Nanobody design against a bacterial TerB family tellurite resistance protein

Target sequence: MTKDAFKERGKAFEARYFSKLSEEKAKALKNKLQKEHDLEELQNQTGITDTDLLGRLLDHGITAAEITSLTLFPIAYVAWADGKLDAKEKEAIAKACHDFGITKNSATMELMQSWLDHPTDEELFELWTQWMQALLEHMEPDDAKGFGINIKNKTLSVAKASRSFLGLGAAISHTEQEVLNKVQKVLQI

Starting nanobody, numbered sequentially like the target: DVQLVESGGGVVQPGGSLRLSCVASGYLSSFDAIGWYRQAPGKEREKVAHIFLNVATFYADSAKGRFTISRDESKNTVYLQMNSLRPEDTAAYYCRAQRLYRREDYWGQGTLVTVSS

Backbone model:
């Protein structure tokens, strides 16, 4: 190999390196701009000004399109109470959600499926808590109470339907009841 | 700027049915609460039915069992199905939409329902 051949190999390596670095910088910029857009859209949709809260919502996949769907998070939270969730349970939960009006291809059903595919975490419960308490404060007291009861009843109904589908009877487990009690406390019922 | 346009009102005999529609000029999914109110002549406007956060429905006692509220996001429309109508249901019916956290409150112009022999 001549000195010129070694130089050309060095140039090819540098060009490939800078091309990859440029792609990585372009992707990072695109992700940053997308996050800024999503944050602005979520803020415009909700009126929330706490940018830390908005950012944490986005980090959990809760955009403006999903924010009202976050309301149904307790269904998934109770479903994971026992630490496992098999495919038949997931199907029963999805069917129960469909039965009370959640359409198959909706943003709400897609978000629910995402929650049922992976154990829910306590930060998402904390985010749901902050969101729900803020909304309840903006409702008239009788509406807030009725809303909380409605969400609790839906959550309980789905849990019971899932167990009945599996042949386990209608009573929910002790662990499911403990989680449901946490949910009821947030809903102030 | 949000506009709500009601339709479907009219004259119907007692025991009859009507379906009211409310079309929103914005995205229906952007509202935390949407529902129906009514006002009979000489009376205060009262709640009839509403949906919070696309999932929680409420009915006034006078509407329970006879009226059903629903929404169709693909058409940006909220419906009020009114069955077993009575002369007491005669009123102007108004659509209301709210973004609760933003403290935004929008009303339609109303559609008239008359229940008479």
């Amino acid at each position: 190999m001549t000195k010129d051949a070694f130089k050309e190999r060095g140039k090819a390596f540098e060009a490939r390196y800078f091309s990859k670095l440029s792609e990585e910088k372009a992707k990072a910029l695109k992700n940053k701009l997308q996050k800024e857009h999503d944050l602005e859209e979520l803020q415009n949709q909700t009126g929330i000004t706490d940018t830390d809260l908005l950012g944490r919502l986005l980090d959990h996949g809760i955009t403006a399109a999903e924010i009202t769907s976050l309301t149904l998070f307790p269904i998934a939270y109770v479903a994971w109470a026992d630490g496992k969730l098999d495919a038949k349970e997931k199907e029963a939960i999805a069917k129960a959600c469909h039965d009370f009006g959640i359409t198959k291809n909706s943003a709400t059903m897609e978000l629910m499926q995402s929650w049922l595919d992976h154990p829910t975490d306590e930060e998402l419960f904390e985010l749901w808590t902050q969101w729900m308490q803020a909304l309840l404060e903006h409702m008239e007291p009788d509406d807030a109470k009725g809303f909380g009861i409605n969400i609790k009843n839906k959550t309980l109904s789905v849990a019971k339907a899932s167990r009945s589908f599996l042949g386990l009877g209608a009573a929910i487990s002790h662990t499911e009841q403990e989680v449901l009690n946490k949910v009821q406390k947030v809903l102030q019922i | 700027d949000v506009q709500l346009v009601e339709s479907g009102g009219g004259v119907v005999q007692p025991g009859g049915s009507l379906r009211l529609s409310c079309v929103a000029s914005g995205y229906l999914s952007s509202f935390d609460a949407i529902g129906w109110y009514r006002q009979a002549p000489g009376k205060e406007r009262e709640k009839v039915a509403h949906i919070f956060l696309n999932v929680a429905t409420f009915y006034a006692d006078s509407a329970k069992g006879r009226f059903t509220i629903s929404r169709d996001e693909s058409k940006n429309t909220v419906y009020l199905q009114m069955n077993s109508l009575r002369p007491e249901d005669t009123a102007a019916y108004y659509c209301r939409a709210q973004r609760l956290y933003r403290r935004e409150d929008y009303w339609g112009q109303g559609t008239l329902v008359t229940v008479s022999s």

All structures and outcomes here are computed predictions, and no binding was measured.

1. What happens when the nanobody's Val55 changes to Pro in CDR2 and Leu100 to Ile in CDR3? Result: The candidate is predicted to bind far more weakly. Val55 and Leu100 lay against the target's Leu72 and Met139, respectively, and now no reliable pose emerges. Proline may strain the loop, but either replacement could be responsible.

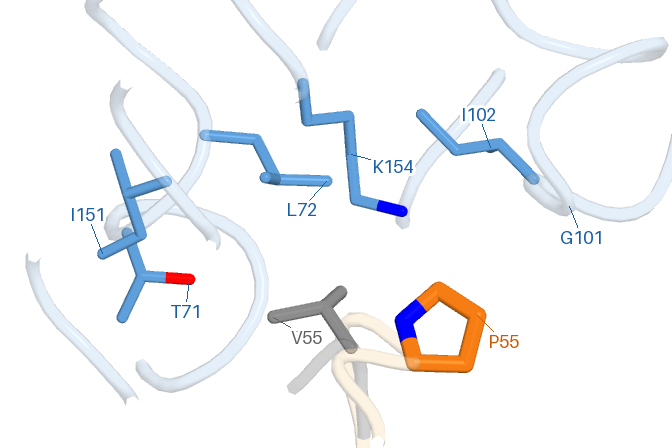
Val55 to Pro near target Thr71, Leu72 and Ile151, with the old side chain gray, the new one orange and target residues blue. Here and below, any dashes link polar atoms that lie close in one sampled model; the text follows the consensus of the predictions, so the two can differ.

2. What about Val55 to Trp with Leu100 to Lys? Result: This pair comes out far behind in the prediction. The complex is too uncertain to read contacts from. Tryptophan might crowd the target's Leu72, or charged lysine might suit its nonpolar Met139 poorly.

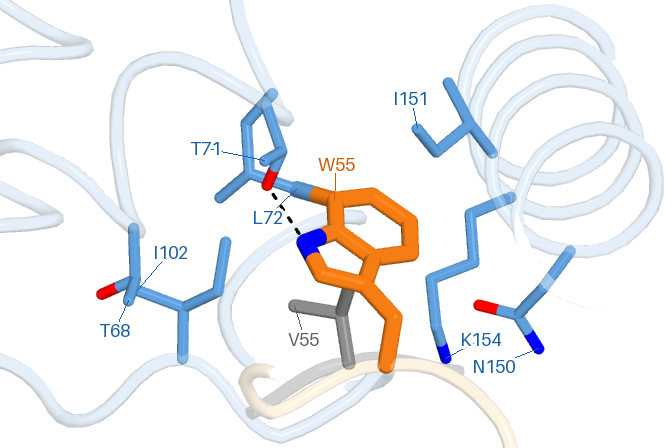
Val55 to Trp near target Thr68, Thr71 and Leu72.

3. How does Phe58 to Lys in CDR2 fare with Arg102 to Leu in CDR3? Result: A much weaker binder is expected. Phe58 covered the target's Gly146 and Phe147, while Arg102 hydrogen-bonded to the backbone of Asn44 and touched Thr46 and Gly47. With no dependable new pose, their effects cannot be separated.

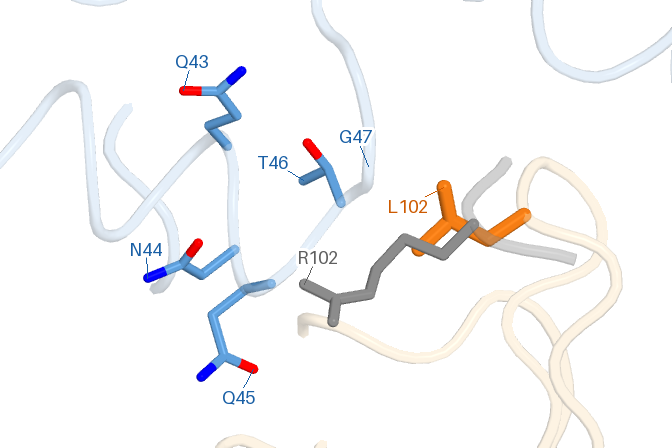
Arg102 to Leu beside target Asn44, Thr46 and Gly47.

4. What does Val55 to Ala do alone? Result: It is predicted to destabilize the complex greatly, and the model finds no convincing placement. Valine's branched side chain probably supplies a fit against the target's Leu72 that alanine cannot.

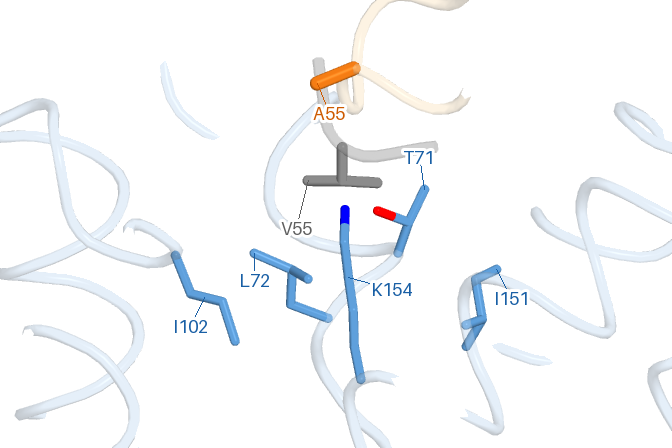
Val55 to Ala near target Thr71 and Leu72.

5. What is the effect of Leu100 to Thr? Result: The replacement is expected to hurt. Leucine rested on the target's Met139, whereas the shorter, more polar threonine only grazes Met139 and His138. The binder's Leu53 also loses touch with target Thr71.

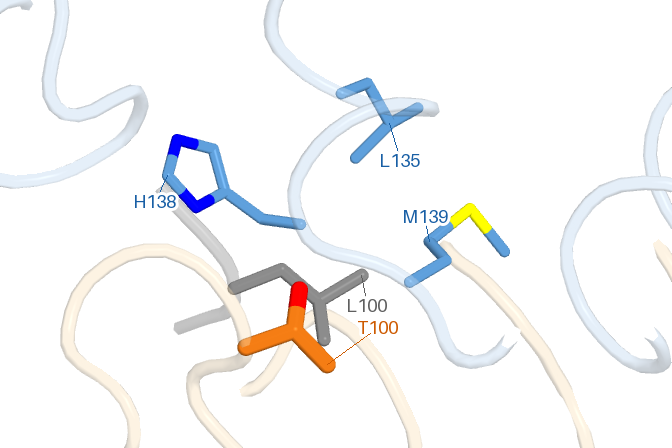
Leu100 to Thr near target Leu135, His138 and Met139.

6. And Leu100 to Tyr? Result: Predicted binding is essentially unchanged. The ring keeps the target's Met139 and also reaches Leu135 and His138, so there seems to be room for bulk, though the added contact brings no gain. The starting nanobody remains the best design so far.

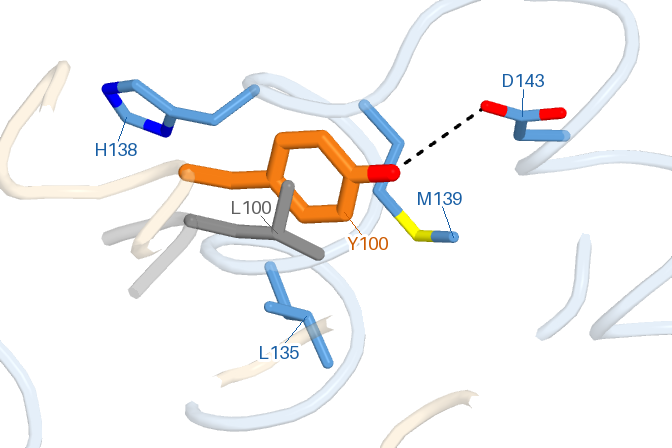
Leu100 to Tyr near target Leu135, His138 and Met139.

7. What follows from Leu53 to Tyr in CDR2 with Arg102 to Thr? Result: The candidate is predicted to bind more weakly. Tyr53 retains the target's Thr68 and Thr71 but gives up the hydrophobic Leu135 and Phe147. Thr102 merely brushes Gly47, losing arginine's contact with Thr46 and its hydrogen bond to Asn44. Either loss could matter.

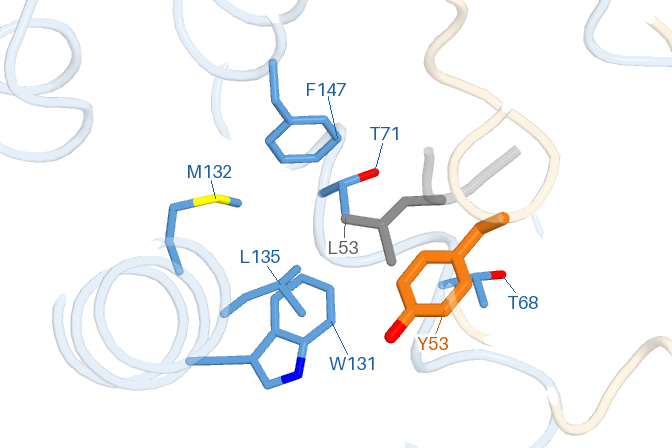
Leu53 to Tyr among target Thr68, Thr71, Leu135 and Phe147.

8. How do Ser29 to Tyr in CDR1 and Arg103 to Gly in CDR3 affect the complex? Result: Together they are predicted to stabilize it. Serine hardly reached the target's Gln45, but tyrosine lies against Asn44 and Gln45 and hydrogen-bonds to Asn44. Further hydrogen bonds join the binder's Ser30 backbone to Gln45 and its Arg99 to the Asn44 backbone. Gly103 gives up arginine's contact with target His138. Both replacements are carried forward, although this candidate cannot divide the credit.

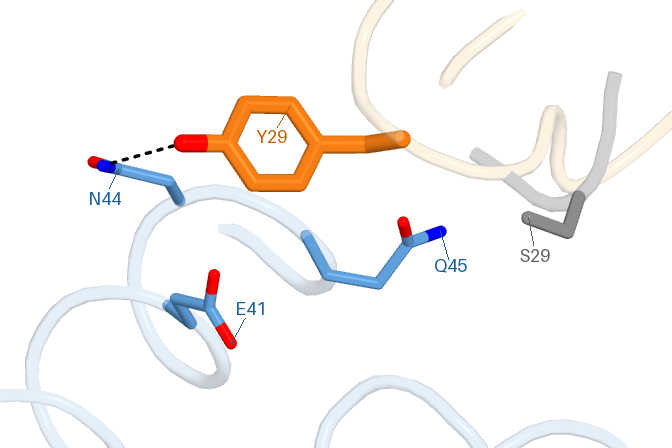
Ser29 to Tyr near target Glu41, Asn44 and Gln45, with the old binder laid onto the new pose.

9. What does Tyr101 to Phe in CDR3 do? Result: It comes out about level with the best design so far in the prediction. The ring stays on the target's Thr46, Gly47, Ala134 and His138, exchanging Ile48 and Trp131 for Leu135, while the binder's Arg99 loses its bond to Asn44. The hydroxyl appears dispensable, but Tyr101 stays.

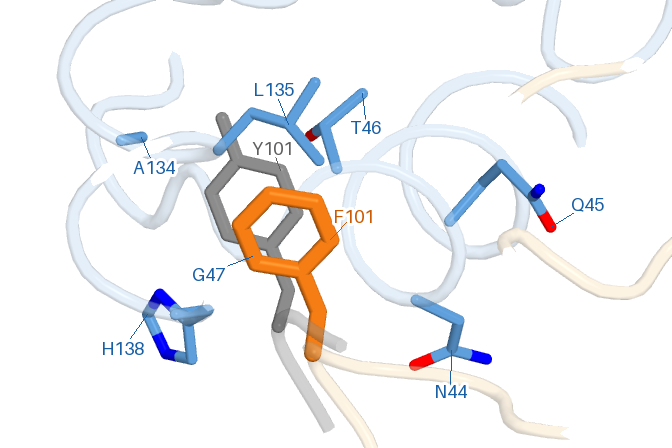
Tyr101 to Phe near target Thr46, Gly47, Ala134 and His138.

10. What about Tyr29 to Trp with Val55 to Gly? Result: This candidate is expected to be a far weaker binder and has no trustworthy pose. Tyr29 engaged the target's Asn44 and Gln45, and Val55 its Thr71 and Leu72. Given the outcome with alanine, removing valine's side chain could suffice, leaving tryptophan's effect unknown.

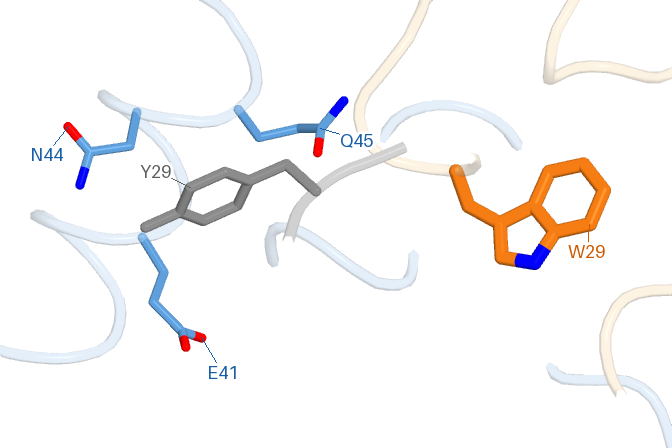
Tyr29 to Trp near target Glu41, Asn44 and Gln45, with the variant laid onto the earlier design's pose.

11. How does Phe52 to Ile in CDR2 fare with Tyr101 to Leu? Result: The pair is predicted to bind more tightly. Ile52 keeps the target's Met139 and Phe147 but leaves Asp143, which the binder's His50 now touches. Leu101 retains Gly47, Trp131, Ala134 and His138, trading Thr46 and Ile48 for Leu135. The binder's Arg96 gains a salt bridge to Glu140, and Leu100 reaches His138. Smaller hydrophobic side chains may let the surfaces settle closer, though neither replacement is tested alone. Both are kept.

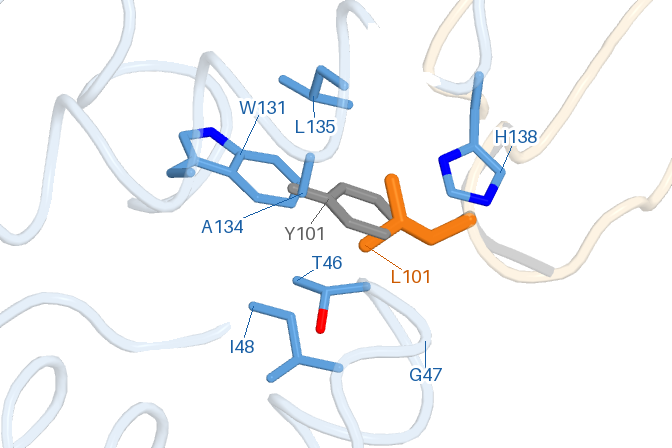
Tyr101 to Leu among target Gly47, Trp131, Ala134, Leu135 and His138.

12. What happens with Tyr29 to Ser plus Thr57 to Leu in CDR2? Result: The combination comes out behind in the prediction. Serine only skims the target's Gln45, and both Tyr29's and Arg99's hydrogen bonds to Asn44 disappear. Leu57, like threonine, scarcely reaches target Asn150.

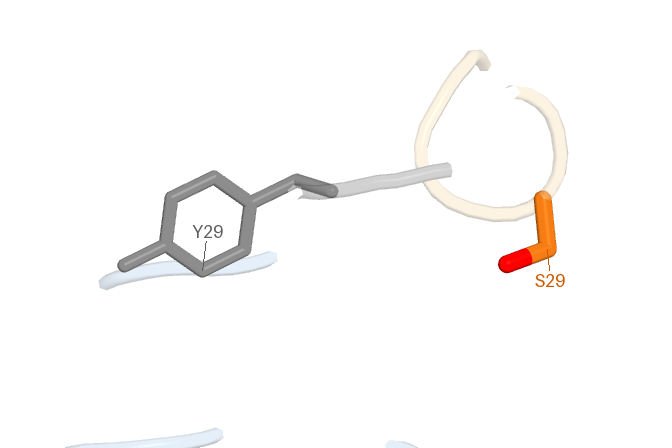
Tyr29 to Ser, with the old binder laid onto the new pose and no target residue close enough to draw.

13. And Tyr29 to Ser alone? Result: This is expected to hurt. The same contacts with the target's Asn44 vanish, so Thr57 to Leu is not needed to explain the previous outcome. Tyrosine's long, polar-tipped side chain seems to secure this helix where serine falls short.

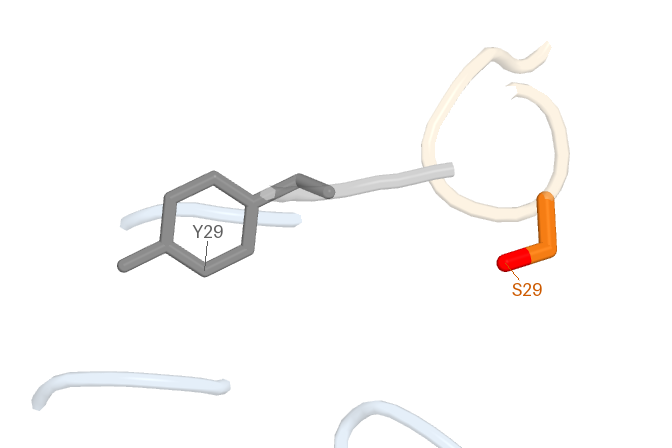
Tyr29 to Ser as a single replacement, with the old binder laid onto the new pose and no target residue near enough to draw.

14. What is the effect of Phe58 to Leu? Result: The candidate is expected to be a stronger binder. In the best design so far, Phe58 no longer has a persistent target contact. Leucine settles against the target's Gly146, and the binder's His50 gains a hydrogen bond to Asp143. The smaller side chain may fit better over the helix surface that glycine leaves exposed. Leu58 is carried forward.

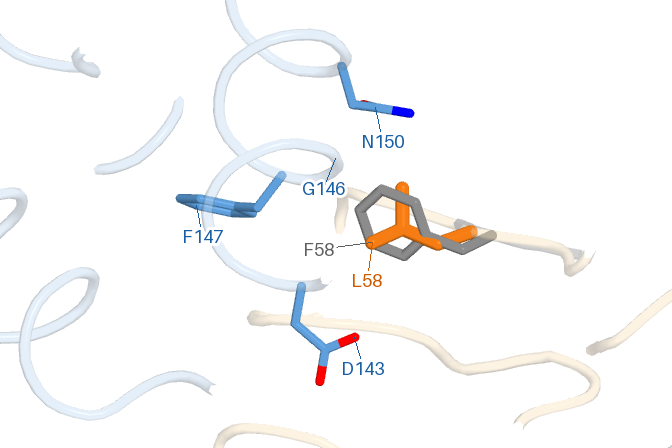
Phe58 to Leu near target Asp143, Gly146 and Phe147.

15. How does Asp32 to Val in CDR1 fare with Thr57 to Gly? Result: Much weaker binding is predicted. Val32 touches the target's Leu135, where aspartate had no lasting contact, and the binder's Arg102 gains Thr46. Position 57 still only grazes Asn150. However, the hydrogen bonds from Ser30 to Gln45 and from Arg99 to Asn44 are lost. Altered loop shapes might be responsible, but the contacts do not fully explain so large a drop.

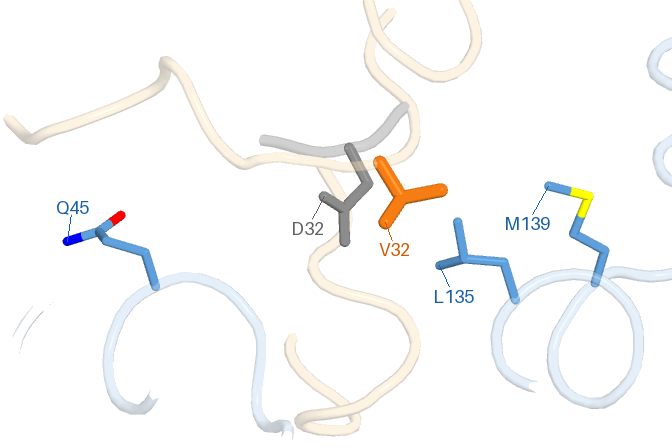
Asp32 to Val near target Gln45, Leu135 and Met139.

Candidate 14 is the best overall and is predicted to bind far more tightly than the start, with a confidently modelled interface. It carries Ser29 to Tyr, Phe52 to Ile, Phe58 to Leu, Tyr101 to Leu and Arg103 to Gly.

Final sequence: DVQLVESGGGVVQPGGSLRLSCVASGYLYSFDAIGWYRQAPGKEREKVAHIILNVATLYADSAKGRFTISRDESKNTVYLQMNSLRPEDTAAYYCRAQRLLRGEDYWGQGTLVTVSS

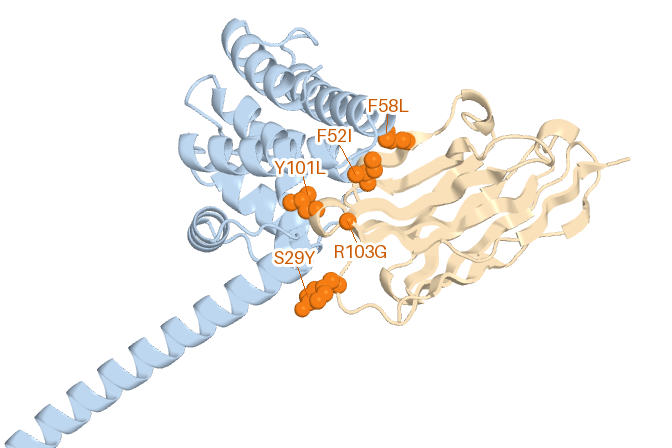
The final complex, with the target pale blue, the binder pale orange and side chains that differ from the start as orange spheres.

For this target, the predictions favor a core of medium-sized aliphatic side chains. The binder's Ile52, Leu53, Leu100 and Leu101 together cover target Trp131, Ala134, Leu135, His138, Met139 and Phe147, while Val55 meets Thr71 and Leu72, and Leu58 meets Gly146. Aromatic rings are tolerated at 100 and 101.

Around that core, they favor polar partners. The binder's Tyr29, Ser30 and Arg99 hydrogen-bond to target Asn44 and Gln45, its Lys47 and Arg96 pair with the acidic patch of Glu140 and Asp143, and His50 bonds to Asp143.

The clearest things to avoid are alanine at 55, threonine at 100 and serine at 29, each of which shrinks a contacting side chain. Replacing Asp32, Leu53, Thr57 or Arg102 also calls for caution, although that evidence comes only from paired replacements.